# Fitting a minibinder to a Streptomyces CsgD family regulator

Let us begin with the surface that the starting binder covered: a largely helical patch where threonines and a tyrosine lay between positively charged arginines. It belongs to our target, a DNA-binding transcriptional regulator of the CsgD family from Streptomyces.

The target sequence: MTRAGIFVENQLALLGIRYLLDAEADIQVAFAASTPFAVAPGSVDCLVLDRGLLGELPPAVPAARTVLLTRGPEPGSERTGATLPLDDAPLLLVDAIRRVAAPGPAPVRQGVATLSPREREVLGHLVEGCTHDQAARRIGISQHTVDTYVKRIRSKLGAHNKAQLVRAALTIP

The starting binder, 75 residues in three helices: SHMVRREKEFAIDQAFDQRDAYEEALEAEGRATPSIIAQMDKLLADFLEKVKNDPENSLEYLANFLKELRKVAAQ

Predicted complex (target, then binder):
């Protein structure tokens, strides 16, 4: 299963690409967006990127794992793993994704998600016995934001209650 | 509806991932000042309130949040 992220500025092109890739059983669209955002390392196997967005994104995905879409018959970028005109995407995109994602399998893992630095900070306060309100005050964010961080941490660690959450926290390096 | 709930959950997940990713990048560049972090946290809190009150427009709120987050991170 190849996990692909898609950043394409034009909404109709984005929908068309999503339809194209959804037809392939071996490709999972991890996200599709017209506005770039930072991508967690290791969350996708390749990135499909509109050339117009190239300079606006801090890259978490190596250029070798990126398929660049151009607006016309322009020369490709030698930095990216593949470059193709958007007009050629119906014929060429699937094969390009498979090619740039192919080298090196993902390591075999036990399925532990990586917490962000802020998530680790929130978790640390909870392990120390802080309430959500106390953690919010110590960090300087709203309790509603802390509540959401706790839900995210529970999901990432597979902890469905406080006891499981504390237990999981004690096993993180 | 199921679609509205899925879009809300997606938008919240993306907003938190993005806020945290920008902080990490700014820290690596030595630009994660308390002022910038506070602005990013305010944008995230405002986003959560909008999505809570109007979940049918979650993707629009996400797009606006990401636009503002980039402006703050570029300071």

Every structure and outcome here was computed rather than measured, so take each effect on binding as an educated guess.

On the binder's first helix, Phe16 lay against the target's Thr145, Thr148, Tyr149 and Arg152. Binder Asp13 and Asp17 formed salt bridges with that arginine, and Asp20 hydrogen-bonded to target Ser116 and Tyr149. From the second helix, Asp41 paired with target Arg118, while Leu48 rested on target His144 and Thr145.

A script made each mutant from the best design so far, which I will call the working design.

## 1. R19P/I37A/L44I/L48I

R19P/I37A/L44I/L48I was predicted to be very damaging, and we kept the starting design. Binder Arg19 had sat near the like charge of target Arg118, but proline lacks the backbone hydrogen that a helix needs and may have distorted the stretch carrying Phe16 and Asp20. The other changes altered the second helix's hydrophobic face. With no reliable placement for this mutant, we cannot apportion the blame.

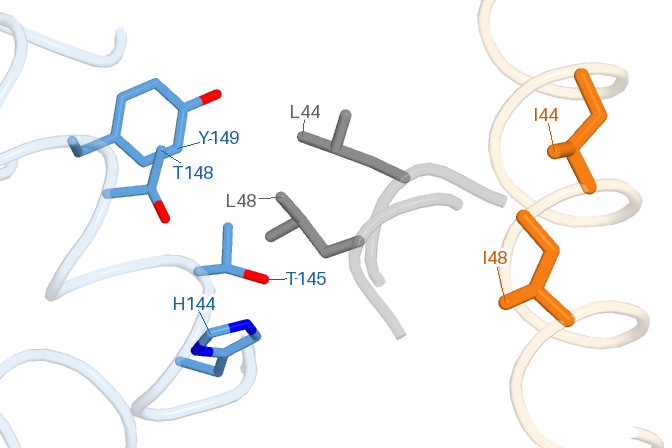
L48I and L44I overlaid on the earlier pose, with old side chains gray, new ones orange, and target His144, Thr145, Thr148 and Tyr149 blue. These views use one predicted model apiece and draw its polar contacts as dashes; only those that persist from model to model count as bonds in the text.

## 2. A21Y/E27L/A28R/A63R

A21Y/E27L/A28R/A63R was expected to help, and it became the working design. None of the original residues had kept a lasting contact with the target. Now Tyr21 lay against target Arg99 and hydrogen-bonded to the backbone of Arg98, Leu27 met target Pro117, and Arg63 reached target Leu91. Binder Arg28 remained unengaged.

The binder also shifted, bringing its Phe10 onto target Leu92, and its Gln18 and Arg70 to target Asp95, the arginine through a salt bridge. Larger or greasier side chains probably helped it span more surface, though no single change can claim the gain.

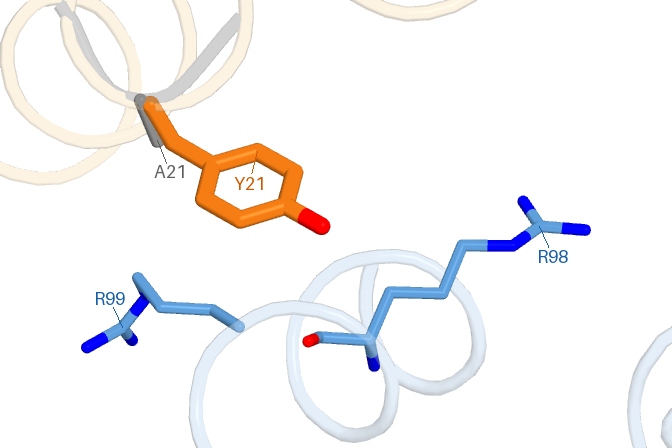
A21Y beside target Arg98 and Arg99, with the earlier binder overlaid on the mutant's pose.

## 3. D13F/D20E/L44I/L62I

Next came D13F/D20E/L44I/L62I, which was expected to hurt badly. No dependable complex emerged. Phenylalanine could not reproduce the salt bridge from binder Asp13 to target Arg152. Glutamate kept Asp20's charge, but its extra carbon may have misaligned the hydrogen bonds to target Ser116 and Tyr149. The replaced leucines had only grazed the target, although they might have mattered for folding.

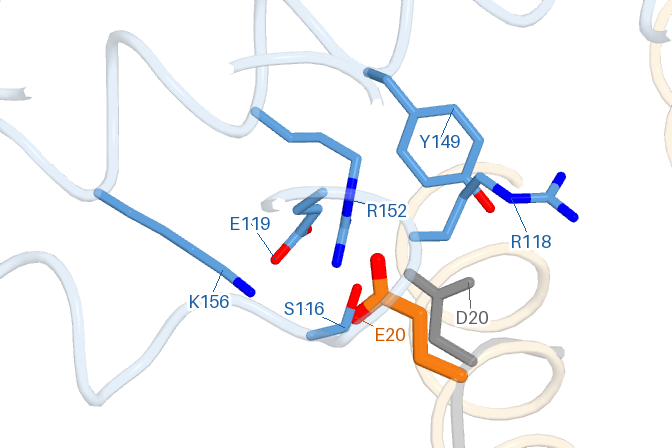
D20E overlaid on the earlier pose, near target Ser116, Arg118, Glu119 and Tyr149.

## 4. F16H

On its own, F16H was predicted to be strongly damaging. Histidine stayed against target Thr148, Tyr149 and Arg152 and even added a hydrogen bond to Thr148, but it lost phenylalanine's contact with Thr145. Apparently that bond could not compensate for a smaller, more polar ring.

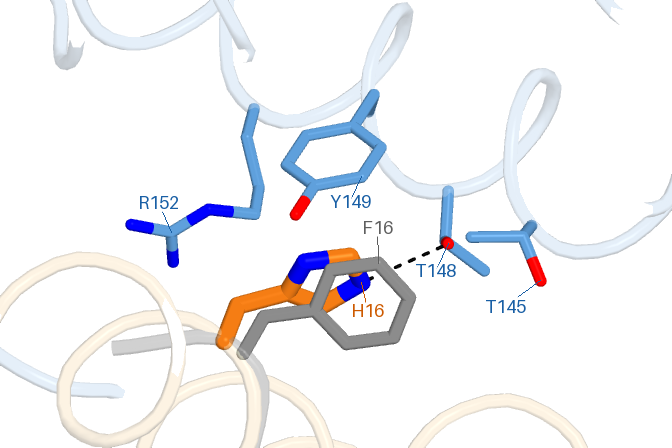
F16H among target Thr145, Thr148, Tyr149 and Arg152.

## 5. F16L

F16L was also expected to hurt, though less severely. Leucine likewise kept target Thr148, Tyr149 and Arg152 and lost Thr145. Elsewhere, binder Leu44 gained contact with target Tyr149 and binder Leu48 with Thr148, while binder Leu27 left Pro117. My reading is that leucine supplied the hydrophobic character without the reach of a flat phenyl ring.

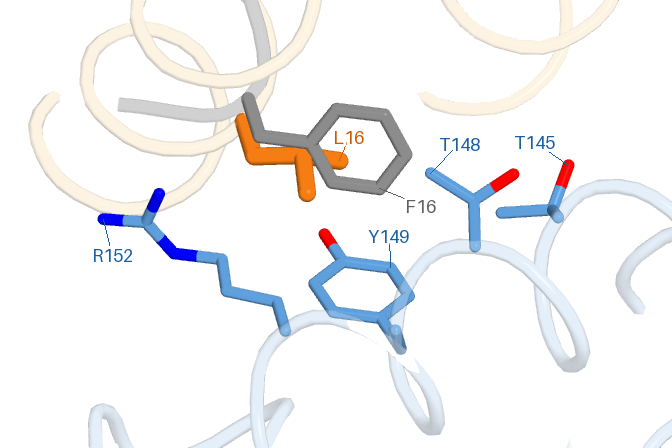
F16L with target Thr145, Thr148, Tyr149 and Arg152.

## 6. F16Q

With F16Q, the predicted damage was large, and the binder could no longer be placed with confidence. A flexible, polar amide was presumably a poor substitute for a ring lying among the target's threonines and Tyr149. The working design kept Phe16.

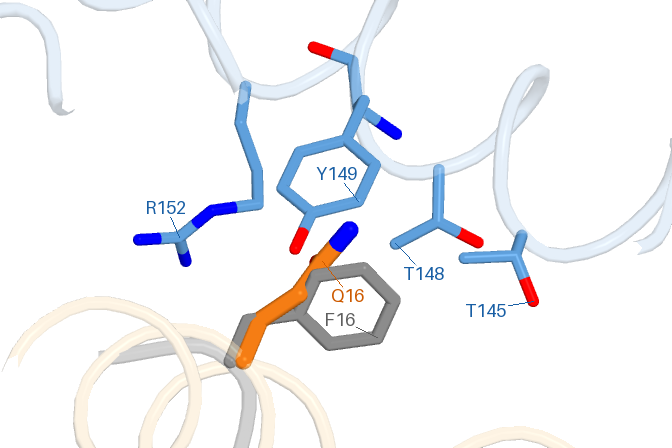
F16Q overlaid on the earlier pose, facing target Thr145, Thr148, Tyr149 and Arg152.

## 7. D20F/L66V/R70Q

D20F/L66V/R70Q was predicted to be highly damaging. Its placement was uncertain, so we can reason only from the old contacts. Phenylalanine could not make Asp20's hydrogen bonds to target Ser116 and Tyr149, and neutral glutamine could not keep Arg70's salt bridge to target Asp95. Either loss could have mattered, as could shortening binder Leu66, which had only brushed the target.

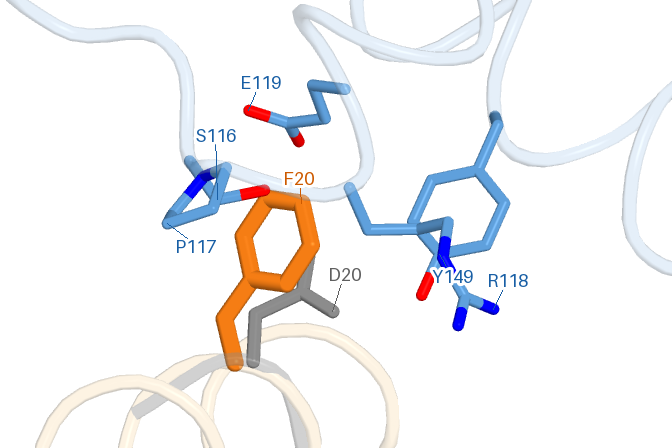
D20F overlaid on the earlier pose, beside target Ser116, Pro117, Arg118, Glu119 and Tyr149.

## 8. Q18L/E24A/Y61F

The mutant Q18L/E24A/Y61F was predicted to be advantageous, and all three changes were carried forward. Leu18 lay against target Asp95, as glutamine had, and Ala24 stayed on target Pro117. Binder position 61 had no persistent contact before or after, while binder Asp17 newly leaned on target Arg99. Less polar side chains may have been easier to bury, but these similar contacts explained little.

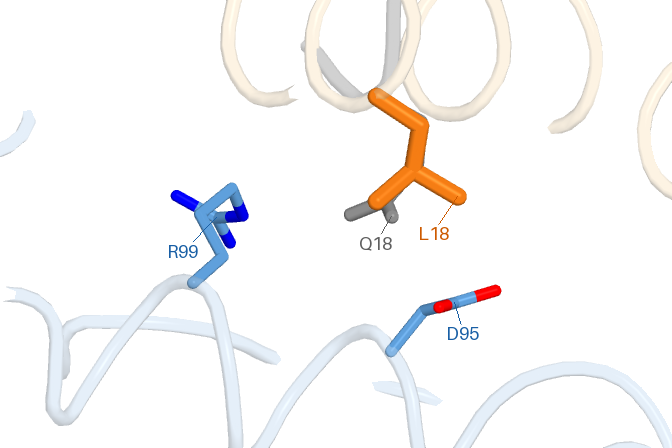
Q18L next to target Asp95 and Arg99.

## 9. D13E/A38S/A45Q

D13E/A38S/A45Q was predicted to be tolerated, with no clear gain, so the working design stood. Binder Asp13 had formed salt bridges with target Arg109 and Arg152, whereas Glu13 only skimmed Gly76 and Arg152. Gln45 settled against target Ser142, which alanine had hardly reached, and Ser38 found no regular partner. Either the bridges were dispensable or the new contact offset their loss.

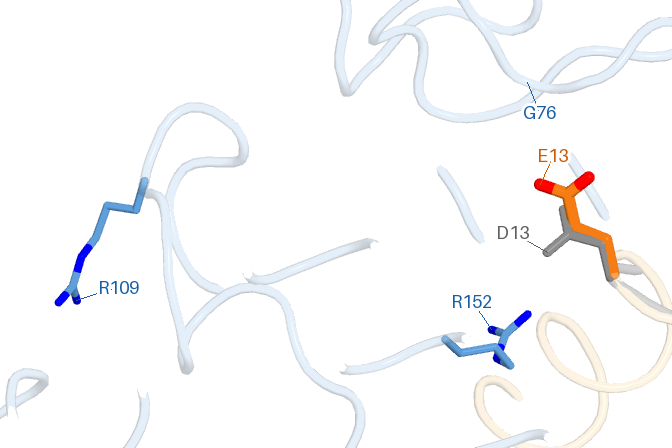
D13E with target Gly76, Arg109 and Arg152.

## 10. L59M

The single change L59M was expected to help, and it entered the working design. Like leucine, methionine at this third-helix position made only glancing contact with target Asp88 and Leu91. The new contact appeared elsewhere, between binder Tyr22 and target Asp95. Perhaps the flexible side chain let the helices settle differently; its own contacts did not explain the gain.

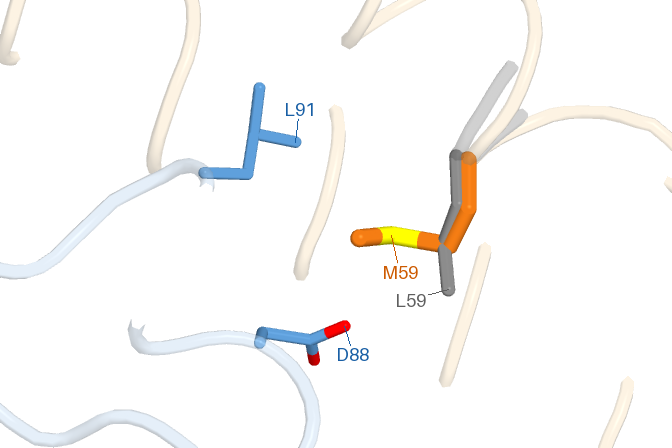
L59M near target Asp88 and Leu91.

## 11. F16Y/I37V/L62Y/R70I

F16Y/I37V/L62Y/R70I was expected to hurt a great deal. It yielded no trustworthy binding arrangement. Isoleucine could replace neither Arg70's salt bridge to target Asp95 nor its hydrogen bond to the backbone of target Leu91. The tyrosines added a hydroxyl at binder position 16 and bulk at position 62. Since these came together, we did not learn whether Tyr16 alone would be tolerated.

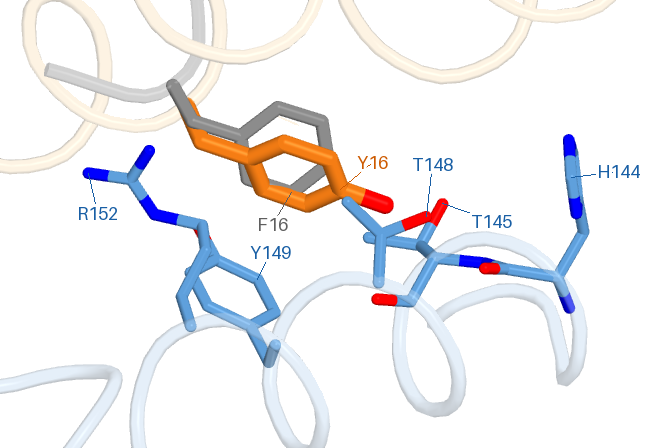
F16Y overlaid on the earlier pose, among target His144, Thr145, Thr148, Tyr149 and Arg152.

## 12. M3S/R6E/A24E/R63K

M3S/R6E/A24E/R63K was expected to make little difference and was not adopted. Ser3 and Glu6 gave up contact with target Pro73, which had been faint for Arg6 anyway. Glu24 still lay on target Pro117, and Lys63, with a long aliphatic stem like arginine's, still met target Leu91. These positions seemed permissive, and the tolerated return of Glu24 hinted that E24A had not driven mutant 8's gain.

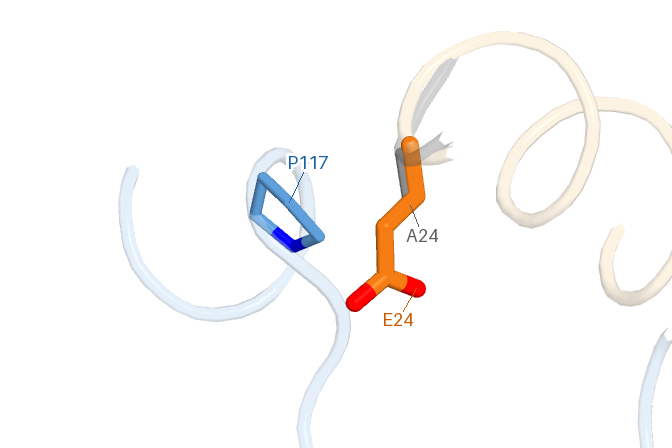
A24E beside target Pro117.

## 13. I37M/L44F/R63H

Severe damage was predicted for I37M/L44F/R63H, which had no convincing position on the target. Binder Ile37 had only grazed target Arg118, and Leu44 had brushed target Thr145 and Tyr149. A ring at position 44 may have crowded binder Phe16, which used the same residues, or His63 may have fallen short of target Leu91. Both ideas remained untested.

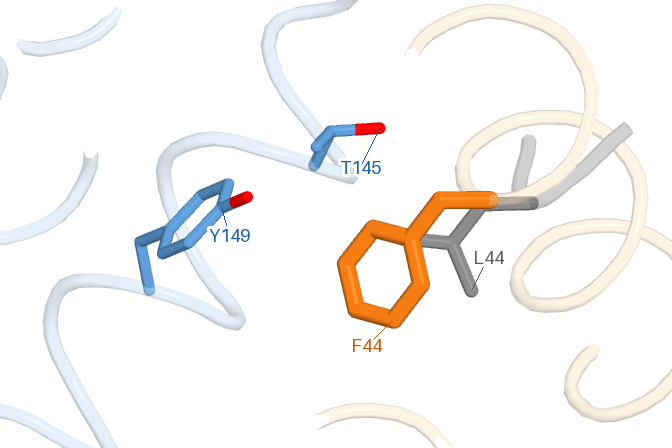
L44F near target Thr145 and Tyr149.

## 14. D20I

D20I alone was predicted to be very damaging, leaving the complex poorly defined. Isoleucine removed a negative charge near target Glu119, but its side chain could not hydrogen-bond to target Ser116 or Tyr149. This change isolated binder position 20, and it suggested that aspartate's bonds and compact shape outweighed any repulsion.

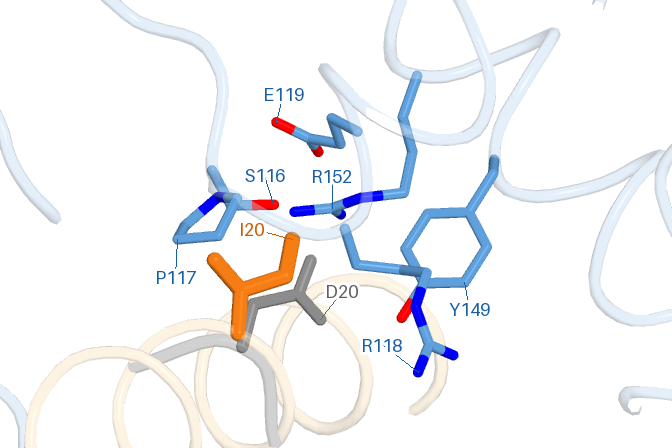
D20I overlaid on the earlier pose, near target Ser116, Glu119, Tyr149 and Arg152.

## 15. R6Q/R19W/L27E

R6Q/R19W/L27E was expected to hurt substantially. Trp19 replaced a like-charge encounter with packing against target Arg118, Glu27 lost leucine's hold on target Pro117, and Gln6 still only skimmed target Pro73. Although binder Lys52 gained contact with target His144, Asp20 parted from target Tyr149, and Glu23 lost its salt bridge to target Arg118. The bulky tryptophan may have displaced its neighbours, or losing Leu27 may have loosened that end of the helix.

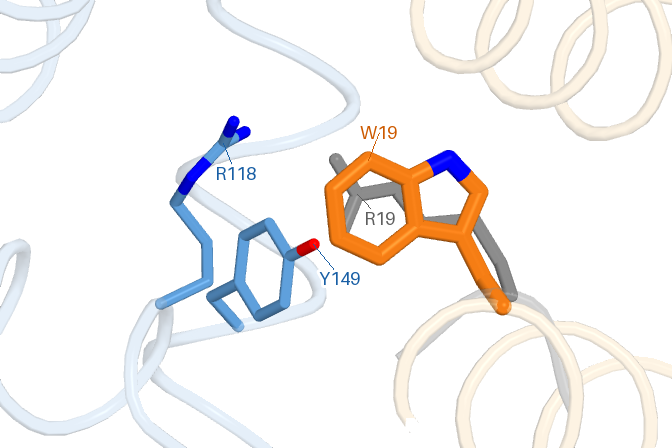
R19W with target Arg118 and Tyr149.

## 16. F10Y/L18F/L48F

F10Y/L18F/L48F was predicted to be strongly damaging, although each new side chain touched more of the target. Tyr10 kept target Leu84, Pro85 and Leu92, adding Pro73 and a hydrogen bond to the Thr83 backbone. Phe18 extended from target Asp95 to Ala96, and Phe48 from target His144 to Thr145 and Thr148.

Meanwhile, binder Gln14, Tyr22 and Glu23 lost interactions with target Leu92, Asp95 and Arg118, respectively. The added bulk plausibly disturbed the fit around it.

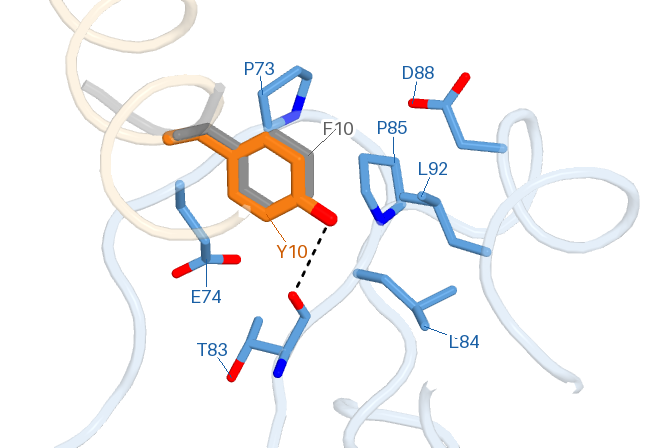
F10Y among target Pro73, Thr83, Leu84, Pro85 and Leu92.

## What this target wanted from a binder

The overall best design was mutant 10, which had accumulated Q18L/A21Y/E24A/E27L/A28R/L59M/Y61F/A63R. Together these changes were predicted to be highly advantageous over the start, and the interface was modelled with confidence.

Its sequence: SHMVRREKEFAIDQAFDLRDYYEAALLREGRATPSIIAQMDKLLADFLEKVKNDPENSMEFLRNFLKELRKVAAQ

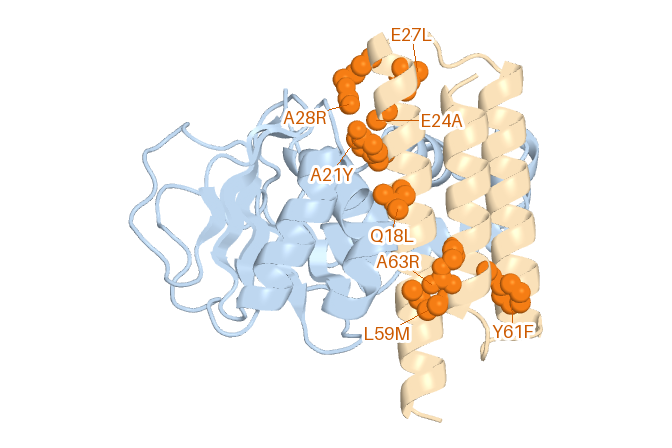
The whole final complex, with the target pale blue, the binder pale orange, and side chains that differ from the start as orange spheres.

Above all, the predictions favored two anchors on the binder's first helix. Position 16 needed a hydrophobic side chain against target Thr145, Thr148, Tyr149 and Arg152, and phenylalanine was the best of those tried. Position 20 favored a short, hydrogen-bonding aspartate facing target Ser116 and Tyr149.

Around those anchors, the predictions favored a broad footprint, though the evidence came from grouped changes. That meant Phe10 on the target's hydrophobic Leu84, Pro85 and Leu92, an aromatic Tyr21 along target Arg98 and Arg99, and a nonpolar Leu27 on target Pro117. Complementary charges completed the surface, with binder Asp17 facing target Arg99 and Arg152, binder Glu23 and Asp41 facing Arg118, and binder Arg70 facing Asp95. At the rim, methionine was preferred to leucine at binder position 59.

The changes to avoid, by these predictions, were smaller or polar replacements for Phe16 and hydrophobic replacements for Asp20. More tentatively, they argued against proline within the first helix, the loss of Arg70, and bulky rings that gained contacts at their neighbours' expense.